Substitutions in a minibinder against a DUF86 protein

A phenylalanine lay at the centre of the site, on a largely helical face edged with lysine and arginine. The target was a bacterial DUF86 domain-containing protein, and the binder was a helical chain of 75 residues. All structures and outcomes here were computed, and none was tested by experiment.

Target sequence: MDNEVVLNKLESLRRCLNRIQSKTPESYELLANDYDLQDIIVLNLERAIQTCVDIALHIISTQEINVPDTMSKAFFALTNAGLLNQETAERMAKAVGFRNTAVHAYQELDWQIIYSIITLRLDDFKAFAKQMYDLMEQQQPDKP

Starting binder: QDLAEAVKKMFKQAMKLVEENIGNGPDTVVAALQEVIQLLKEFKKETGDEDIVDFIELLIDILEDLKEEIKEKKQ

Co-folded model of the target and the binder:
């Protein structure tokens, strides 16, 4: 299995999360009134969510796990295969639901909800990333 | 759509209730958050759309986190 693809995606995810954290302002009002911050945060949040989905789908493809019928079910497919814990899969599926429901089609975004996510829920992405990184390390058999 | 907009309004009202009750003590804020969480749980039952259910559950998690933070400061 080519773990380099997953490791590159994990680095991309790390950059998205770092960008969000570095640009998160002190209040939702500052976010709601700054179009540049809005663009940076929404782009990186959407990208972070999609990168997590892409990591899960890549592992599903390379480890011959049954293909899920929705993006959010990709995380539960990993759990059923013993590769991701249940709590992290649930939290990642919730992030996909948010993206699809609240961020879709550039309708008027609720900046208080987005601010709550970037200040309270980024650890969900970090927990996913850690578990995927640990999986890649386990599947790199060493040779003396 | 209509249910997603209703859910967004309920979350914003929850945050407004937190702000309005911050001076009334932590027990009042916790009670207000618990009521909104219960209403969101009822809204979750009104849809079969998995994305909307997951969105509602994310909002519930956020409100539960806020509730626990307020309880911990009480101690």
């Amino acid at each position: 299995m080519d773990n380099e693809v997953v490791l590159n995606k994990l680095e991309s995810l790390r950059r998205c999360l770092n960008r969000i954290q570095s640009k998160t302002p002190e209040s939702y009002e500052l976010l709601a009134n700054d179009y540049d911050l809005q663009d940076i945060i929404v782009l990186n949040l959407e990208r972070a969510i999609q990168t997590c989905v892409d990591i899960a789908l890549h592992i599903i493809s390379t480890q011959e796990i049954n293909v899920p019928d929705t993006m959010s079910k990709a995380f539960f497919a990993l759990t059923n295969a013993g590769l991701l814990n249940q709590e992290t899969a649930e939290r990642m599926a919730k992030a996909v639901g948010f993206r699809n429901t609240a961020v879709h089609a550039y309708q008027e975004l609720d900046w208080q909800i987005i601010y709550s996510i970037i200040t309270l829920r980024l650890d969900d992405f970090k927990a996913f990333a850690k578990q995927m990184y640990d999986l890649m390390e386990q599947q790199q058999p060493d040779k003396p | 759509q209509d249910l997603a907009e209703a859910v967004k309004k309920m979350f914003k009202q929850a945050m407004k209730l937190v702000e309005e009750n911050i001076g009334n003590g932590p027990d009042t804020v916790v009670a207000a958050l618990q009521e909104v969480i219960q209403l969101l749980k009822e809204f979750k039952k009104e849809t079969g759309d998995e994305d909307i259910v997951d969105f509602i559950e994310l909002l519930i998690d956020i409100l539960e986190d806020l509730k626990e933070e307020i309880k911990e400061k009480k101690q």

The binder's third helix ran across that phenylalanine, target Phe98, while its first helix lay beside target Ile113. Each step was made on the template, the best design so far, and compared with it. Substituted residues always belong to the binder, and the partners they contact belong to the target.

Step 1 combined Ala4 to Gly, Phe11 to Ser, Lys12 to Leu and Asp54 to Arg, and the variant was predicted to bind worse. Ser11 lost the ring's contact with Ile113, Gly4 no longer grazed Thr101, and Leu12 shifted from Asp110 to Gln112. Arg54 kept Ala93 but traded Lys94 for Phe76. The blame could not be divided among them.

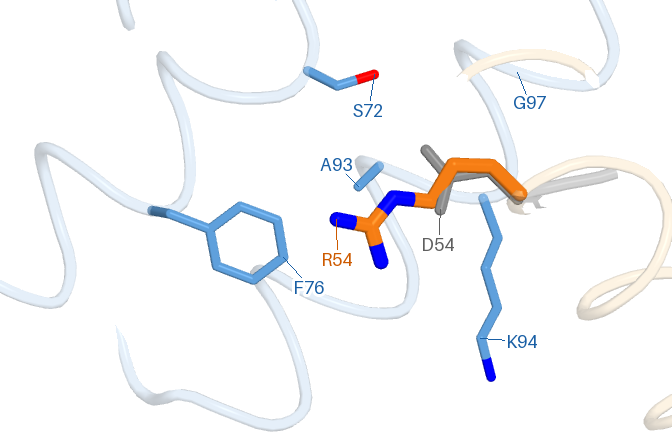
Asp54 to Arg near target Phe76, Ala93 and Lys94, with the old side chain gray, the new one orange and target residues blue. Throughout, dashed lines are the polar contacts of just the one model drawn; the text counts only contacts that most of the models share.

Step 2 checked Phe11 to Tyr in silico, and it looked like a wash. The ring stayed against Ile113 and reached Gln112, while the hydroxyl formed a hydrogen bond to Ser116. These additions brought no clear gain, and the template kept Phe11.

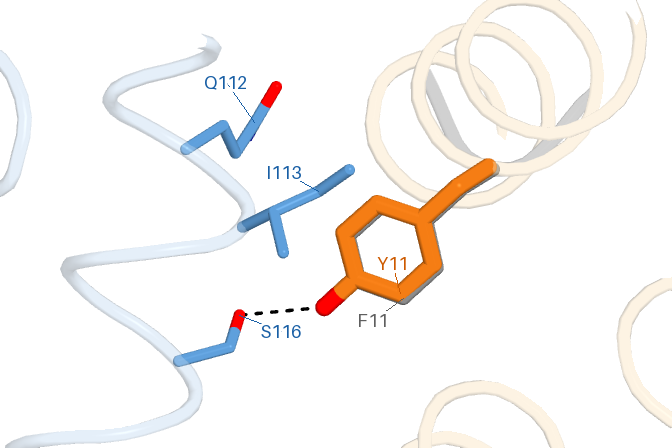
Phe11 to Tyr beside target Gln112, Ile113 and Ser116.

Step 3 took Leu58 to Val, which according to the model sharply decreased binding. Valine still met Lys94, Phe98 and Ile117, but binder Lys8 lost Ala102 and binder Phe55 lost Ile113. The shorter side chain probably changed how the helices were seated.

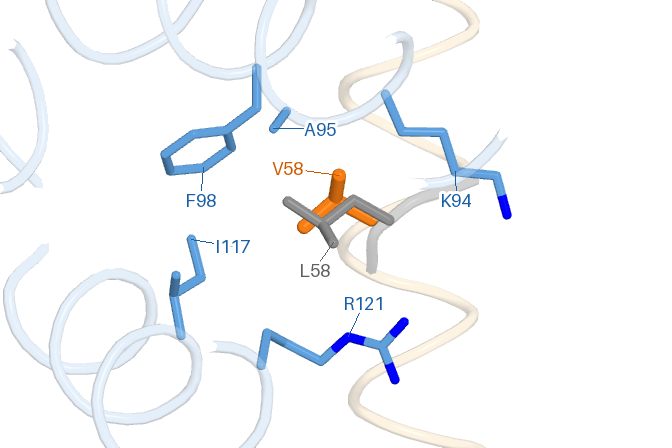
Leu58 to Val among target Lys94, Phe98 and Ile117.

Step 4 was Glu50 to Asp, and relative to the template, predicted binding was about unchanged. The shorter acid gave up the salt bridge with Lys73 and only brushed it, suggesting that this peripheral pair contributed little. Glu50 stayed.

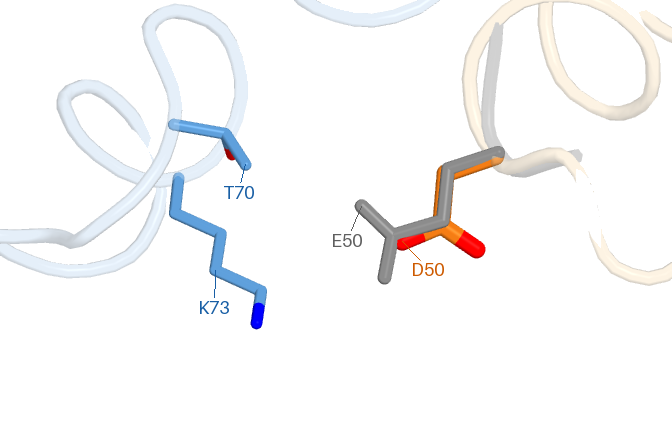
Glu50 to Asp near target Thr70 and Lys73.

The Asp51 to Gln variant of step 5 was expected to bind far worse. Aspartate had nestled against Gly97 and Asn100, with a hydrogen bond to Asn100 and another, involving backbone, to Thr101. Glutamine kept only Asn100, so this spot appeared to suit a short, charged acceptor.

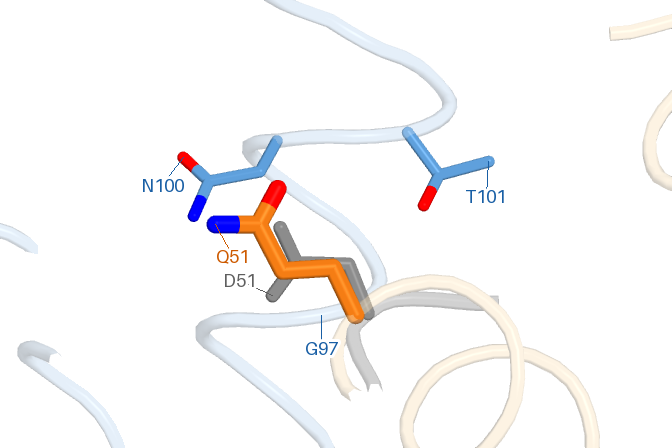
Asp51 to Gln beside target Gly97, Asn100 and Thr101.

In step 6, Asp54 to Val looked like a large downgrade in silico. Valine touched Ala93 and Lys94 as aspartate had, but binder Asp51 came away from Gly97. Losing a negative charge near Lys94, or placing a beta-branched residue in the helix, may have been responsible.

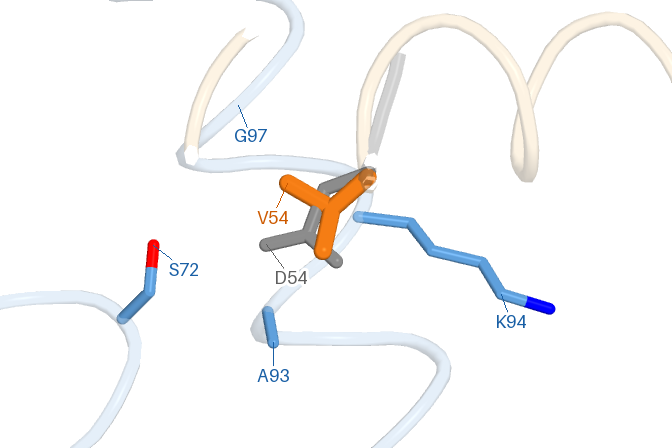
Asp54 to Val beside target Ala93, Lys94 and Gly97.

For step 7, the model indicated that Asp54 to Glu left binding essentially unaffected. Glutamate kept Ala93 and lost direct contact with Lys94. Set beside the valine result, this suggested that an acid mattered more than that particular contact. The template retained Asp54.

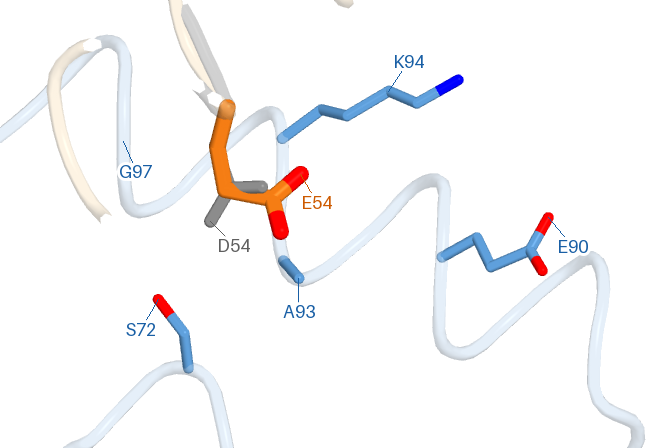
Asp54 to Glu near target Ala93 and Lys94.

Step 8 entered Glu50 to Asp, Asp54 to Ser, Asp61 to Glu and Asp65 to Leu, and predicted binding deteriorated greatly. Glu61 preserved the salt bridges to Lys94 and Arg121, but Leu65 could not pair with Arg121, Asp50 lost Lys73, and Ser54 made only glancing contacts. Since Asp50 alone had been tolerated, removing acids from 54 and 65 was a plausible cause.

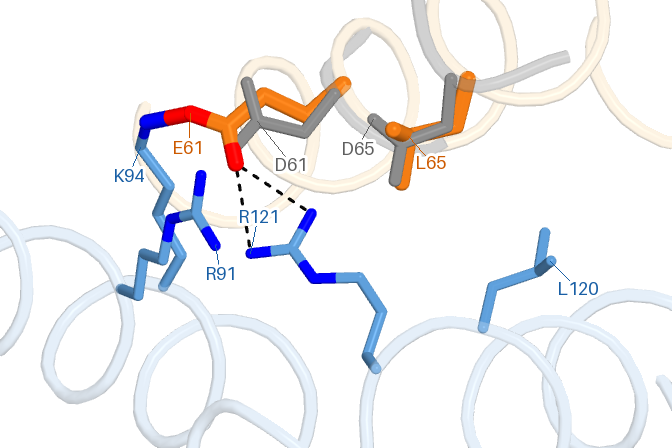
Asp61 to Glu and Asp65 to Leu near target Lys94, Leu120 and Arg121.

With Phe11 to Leu in step 9, the design was predicted to bind much worse. Leucine still touched Ile113, so the contacts did not explain the drop. The earlier tolerance of tyrosine pointed to a need for a broad aromatic ring.

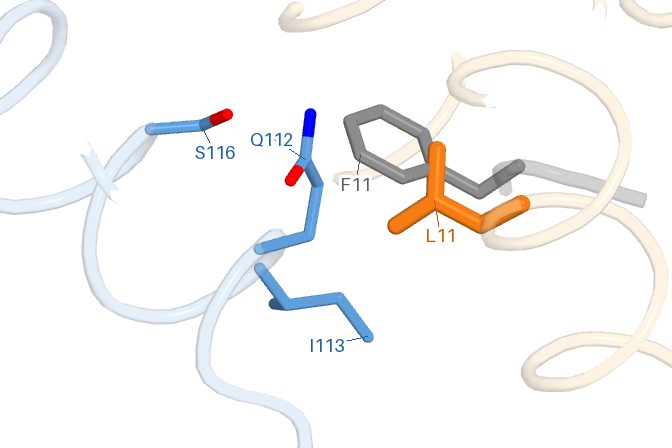
Phe11 to Leu beside target Gln112, Ile113 and Ser116.

Step 10 tested Asp61 to Tyr in silico, and it came out as a severe downgrade. Aspartate had formed salt bridges with both Lys94 and Arg121, whereas the variant could not be placed reliably on the target. A bulky neutral ring was presumably a poor replacement between positive charges.

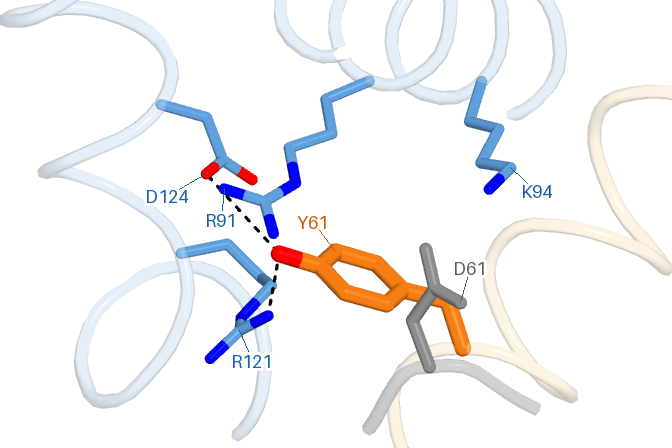
Asp61 to Tyr near target Lys94 and Arg121.

Step 11 took Lys12 to Asp, which increased binding according to the model. Lysine had rested against Asp110, and aspartate now put a like charge near it, so the contacts offered no good explanation. Binder Phe11 also gained Gln112, but that had happened in earlier variants without benefit. Asp12 joined the template.

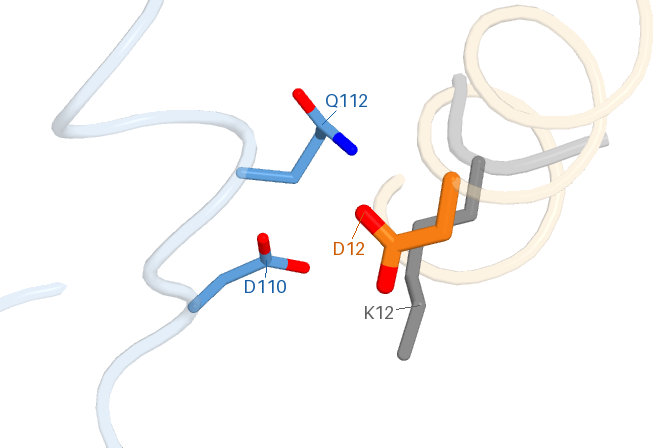
Lys12 to Asp near target Asp110 and Gln112.

Step 12 was Leu59 to Ile, and predicted binding held roughly level with the new template. Either isomer covered Ile113, and a new hydrogen bond from binder Lys8 to the backbone of Glu108 made no evident difference. Leu59 stayed.

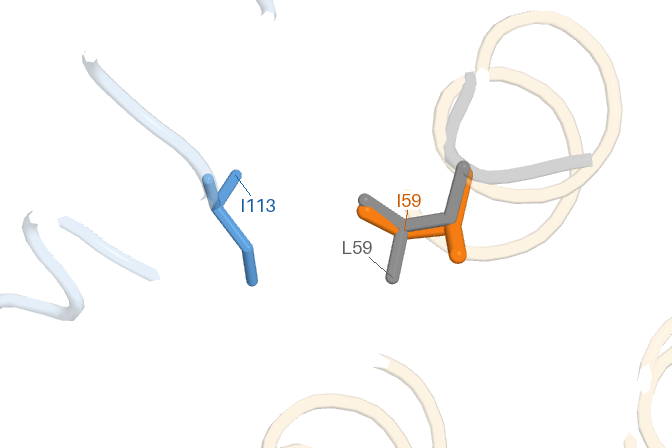
Leu59 to Ile against target Ile113.

The variant of step 13, with Ala4 to Gln, Glu50 to Leu, Asp51 to Pro and Asp65 to Trp, was expected to bind far worse. No dependable complex emerged. The hydrogen-bonding side chain at 51 and the acid paired with Arg121 were both gone, and proline may have distorted the helix, though no single cause was isolated.

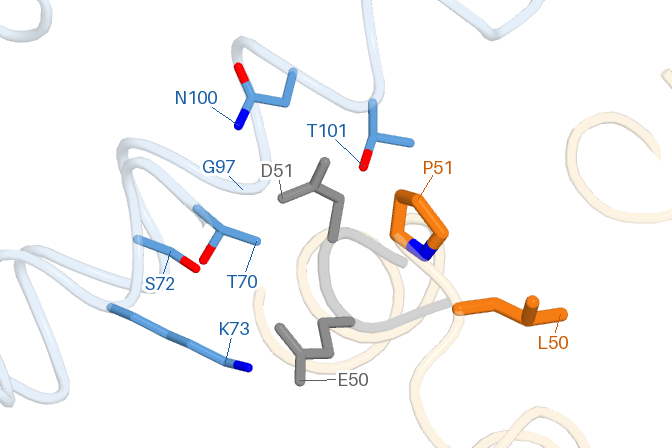
Asp51 to Pro and Glu50 to Leu near target Lys73, Gly97, Asn100 and Thr101.

Checked in silico, step 14's Leu66 to Tyr looked like an upgrade. Leucine had only skimmed Leu120. Tyrosine lay against both Leu120 and Ser116 and hydrogen-bonded to the serine, so a long ring with a polar tip seemed well matched to this mixed patch. Tyr66 was carried forward.

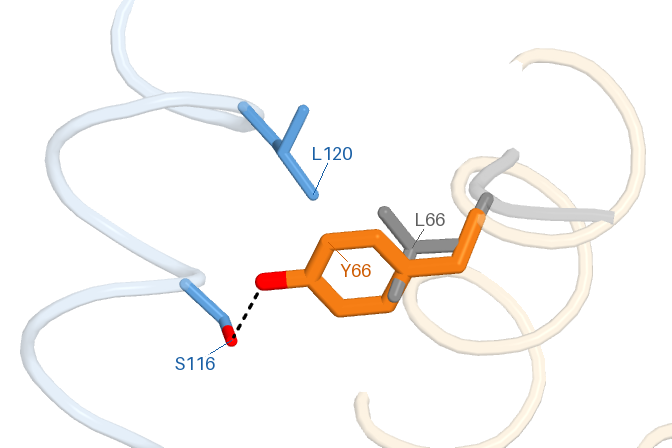
Leu66 to Tyr beside target Ser116 and Leu120.

Step 15 combined Met15 to Ala, Asp51 to Asn, Glu57 to Asp and Tyr66 to Leu, and by the model they decreased binding. Ala15 still met Gln112 and Asp57 still met Lys94. Asn51 kept its hydrogen bonds but lost Gly97, and Leu66 gave up Ser116. Undoing the previous gain probably accounted for some of the decline.

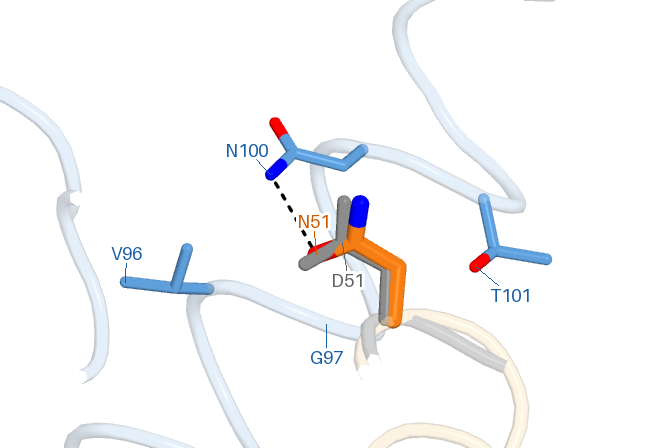
Asp51 to Asn beside target Gly97, Asn100 and Thr101.

Step 16 entered Glu19 to Arg, Glu57 to Asp, Ile62 to Leu and Glu69 to Met, and predicted binding improved. Glu19 had lacked a steady partner and in several variants had approached the like-charged Glu29. Arg19 formed a salt bridge with Glu29, leaned on Tyr28 and hydrogen-bonded to Gln112. Leu62 added Ile117 and Leu120 to the existing Ser116 contact. Positions 57 and 69 kept their contacts, while binder Leu58 lost Lys94. Charge pairing and fuller hydrophobic coverage were likely contributors, but neither was tested alone. All four substitutions joined the template.

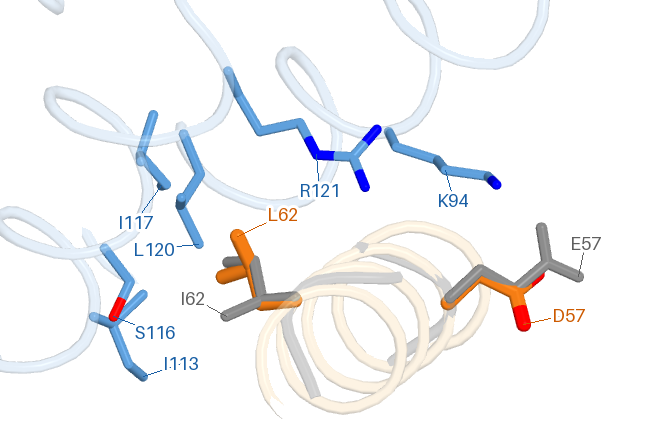
Ile62 to Leu and Glu57 to Asp near target Lys94, Ser116, Ile117 and Leu120.

In step 17, the variant with Glu50 to Asp, Phe55 to Lys, Leu59 to Phe and Asp61 to Glu was predicted to bind far worse. Its position on the target was uncertain. Phe55 had covered Phe98, Thr101, Ala102 and Ile113, and putting a charge into that largely nonpolar patch was the leading suspect, though Phe59 might also have crowded Ile113.

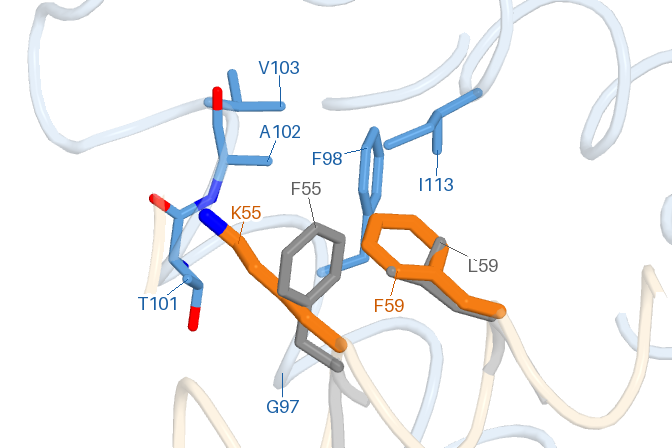
Phe55 to Lys and Leu59 to Phe, laid onto the template's pose, near target Phe98, Thr101, Ala102 and Ile113.

Step 18 checked Phe11 to Gln, Met15 to Val, Leu59 to Met and Leu62 to Met in silico, and the set looked like a major downgrade. The model found no trustworthy binding arrangement. The original residues had together covered Gln112, Ile113, Ser116, Ile117 and Leu120. Losing the ring at 11 was consistent with step 9, but its share was unknown.

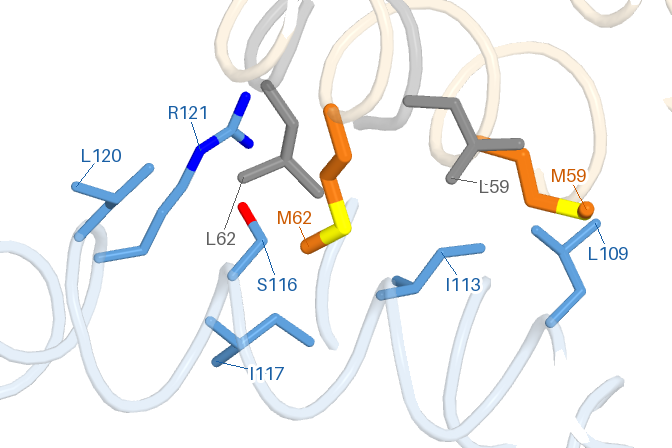
Leu62 to Met and Leu59 to Met near target Ile113, Ser116, Ile117 and Leu120.

Step 19 took Phe55 to Gln, which according to the model greatly decreased binding. Glutamine kept Thr101 but lost Phe98, Ala102 and Ile113, and binder Lys8 also left Ala102. A polar amide apparently could not stand in for the ring at the heart of the interface.

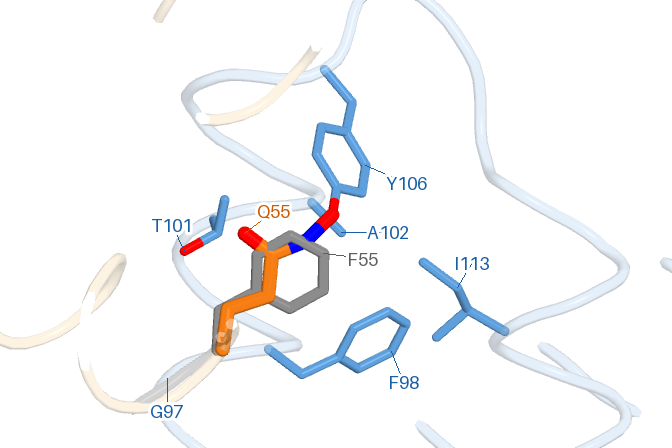
Phe55 to Gln among target Phe98, Thr101, Ala102 and Ile113.

The best design was the template from step 16, carrying Asp12, Arg19, Asp57, Leu62, Tyr66 and Met69. Its interface was modelled with confidence, and it was predicted to bind far better than the starting design.

Final binder: QDLAEAVKKMFDQAMKLVRENIGNGPDTVVAALQEVIQLLKEFKKETGDEDIVDFIDLLIDLLEDYKEMIKEKKQ

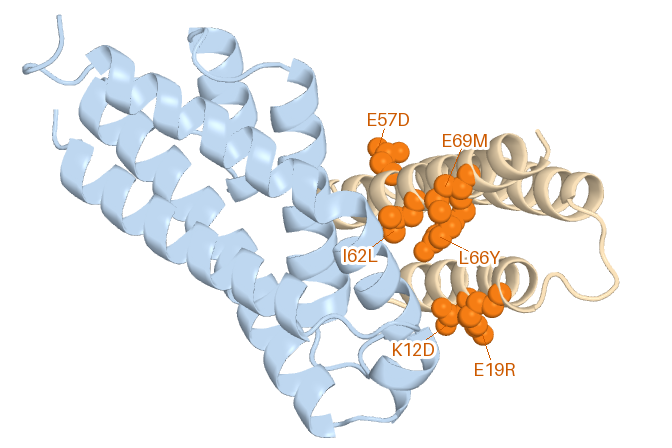
The whole final complex, with the target pale blue, the binder pale orange and the side chains that differ from the start as orange spheres.

The predictions favored a hydrophobic centre, with binder Phe55 and Leu58 over target Phe98, an aromatic ring at 11, and leucine or isoleucine at 59 against Ile113. Around it they favored a short aspartate at 51 for Asn100 and Thr101, an acid at 54 near Lys94, and Asp61 between Lys94 and Arg121. Tyr66 suited Ser116 and Leu120, and Asp12 was preferred to lysine for no clear reason. Arg19, Leu62 and an acid at 65 were supported only by grouped substitutions, while the salt bridge from 50 seemed dispensable. The changes to avoid were a polar residue at 55, valine at 54 or 58, glutamine at 51, a bulky neutral residue at 61, and loss of the ring at 11.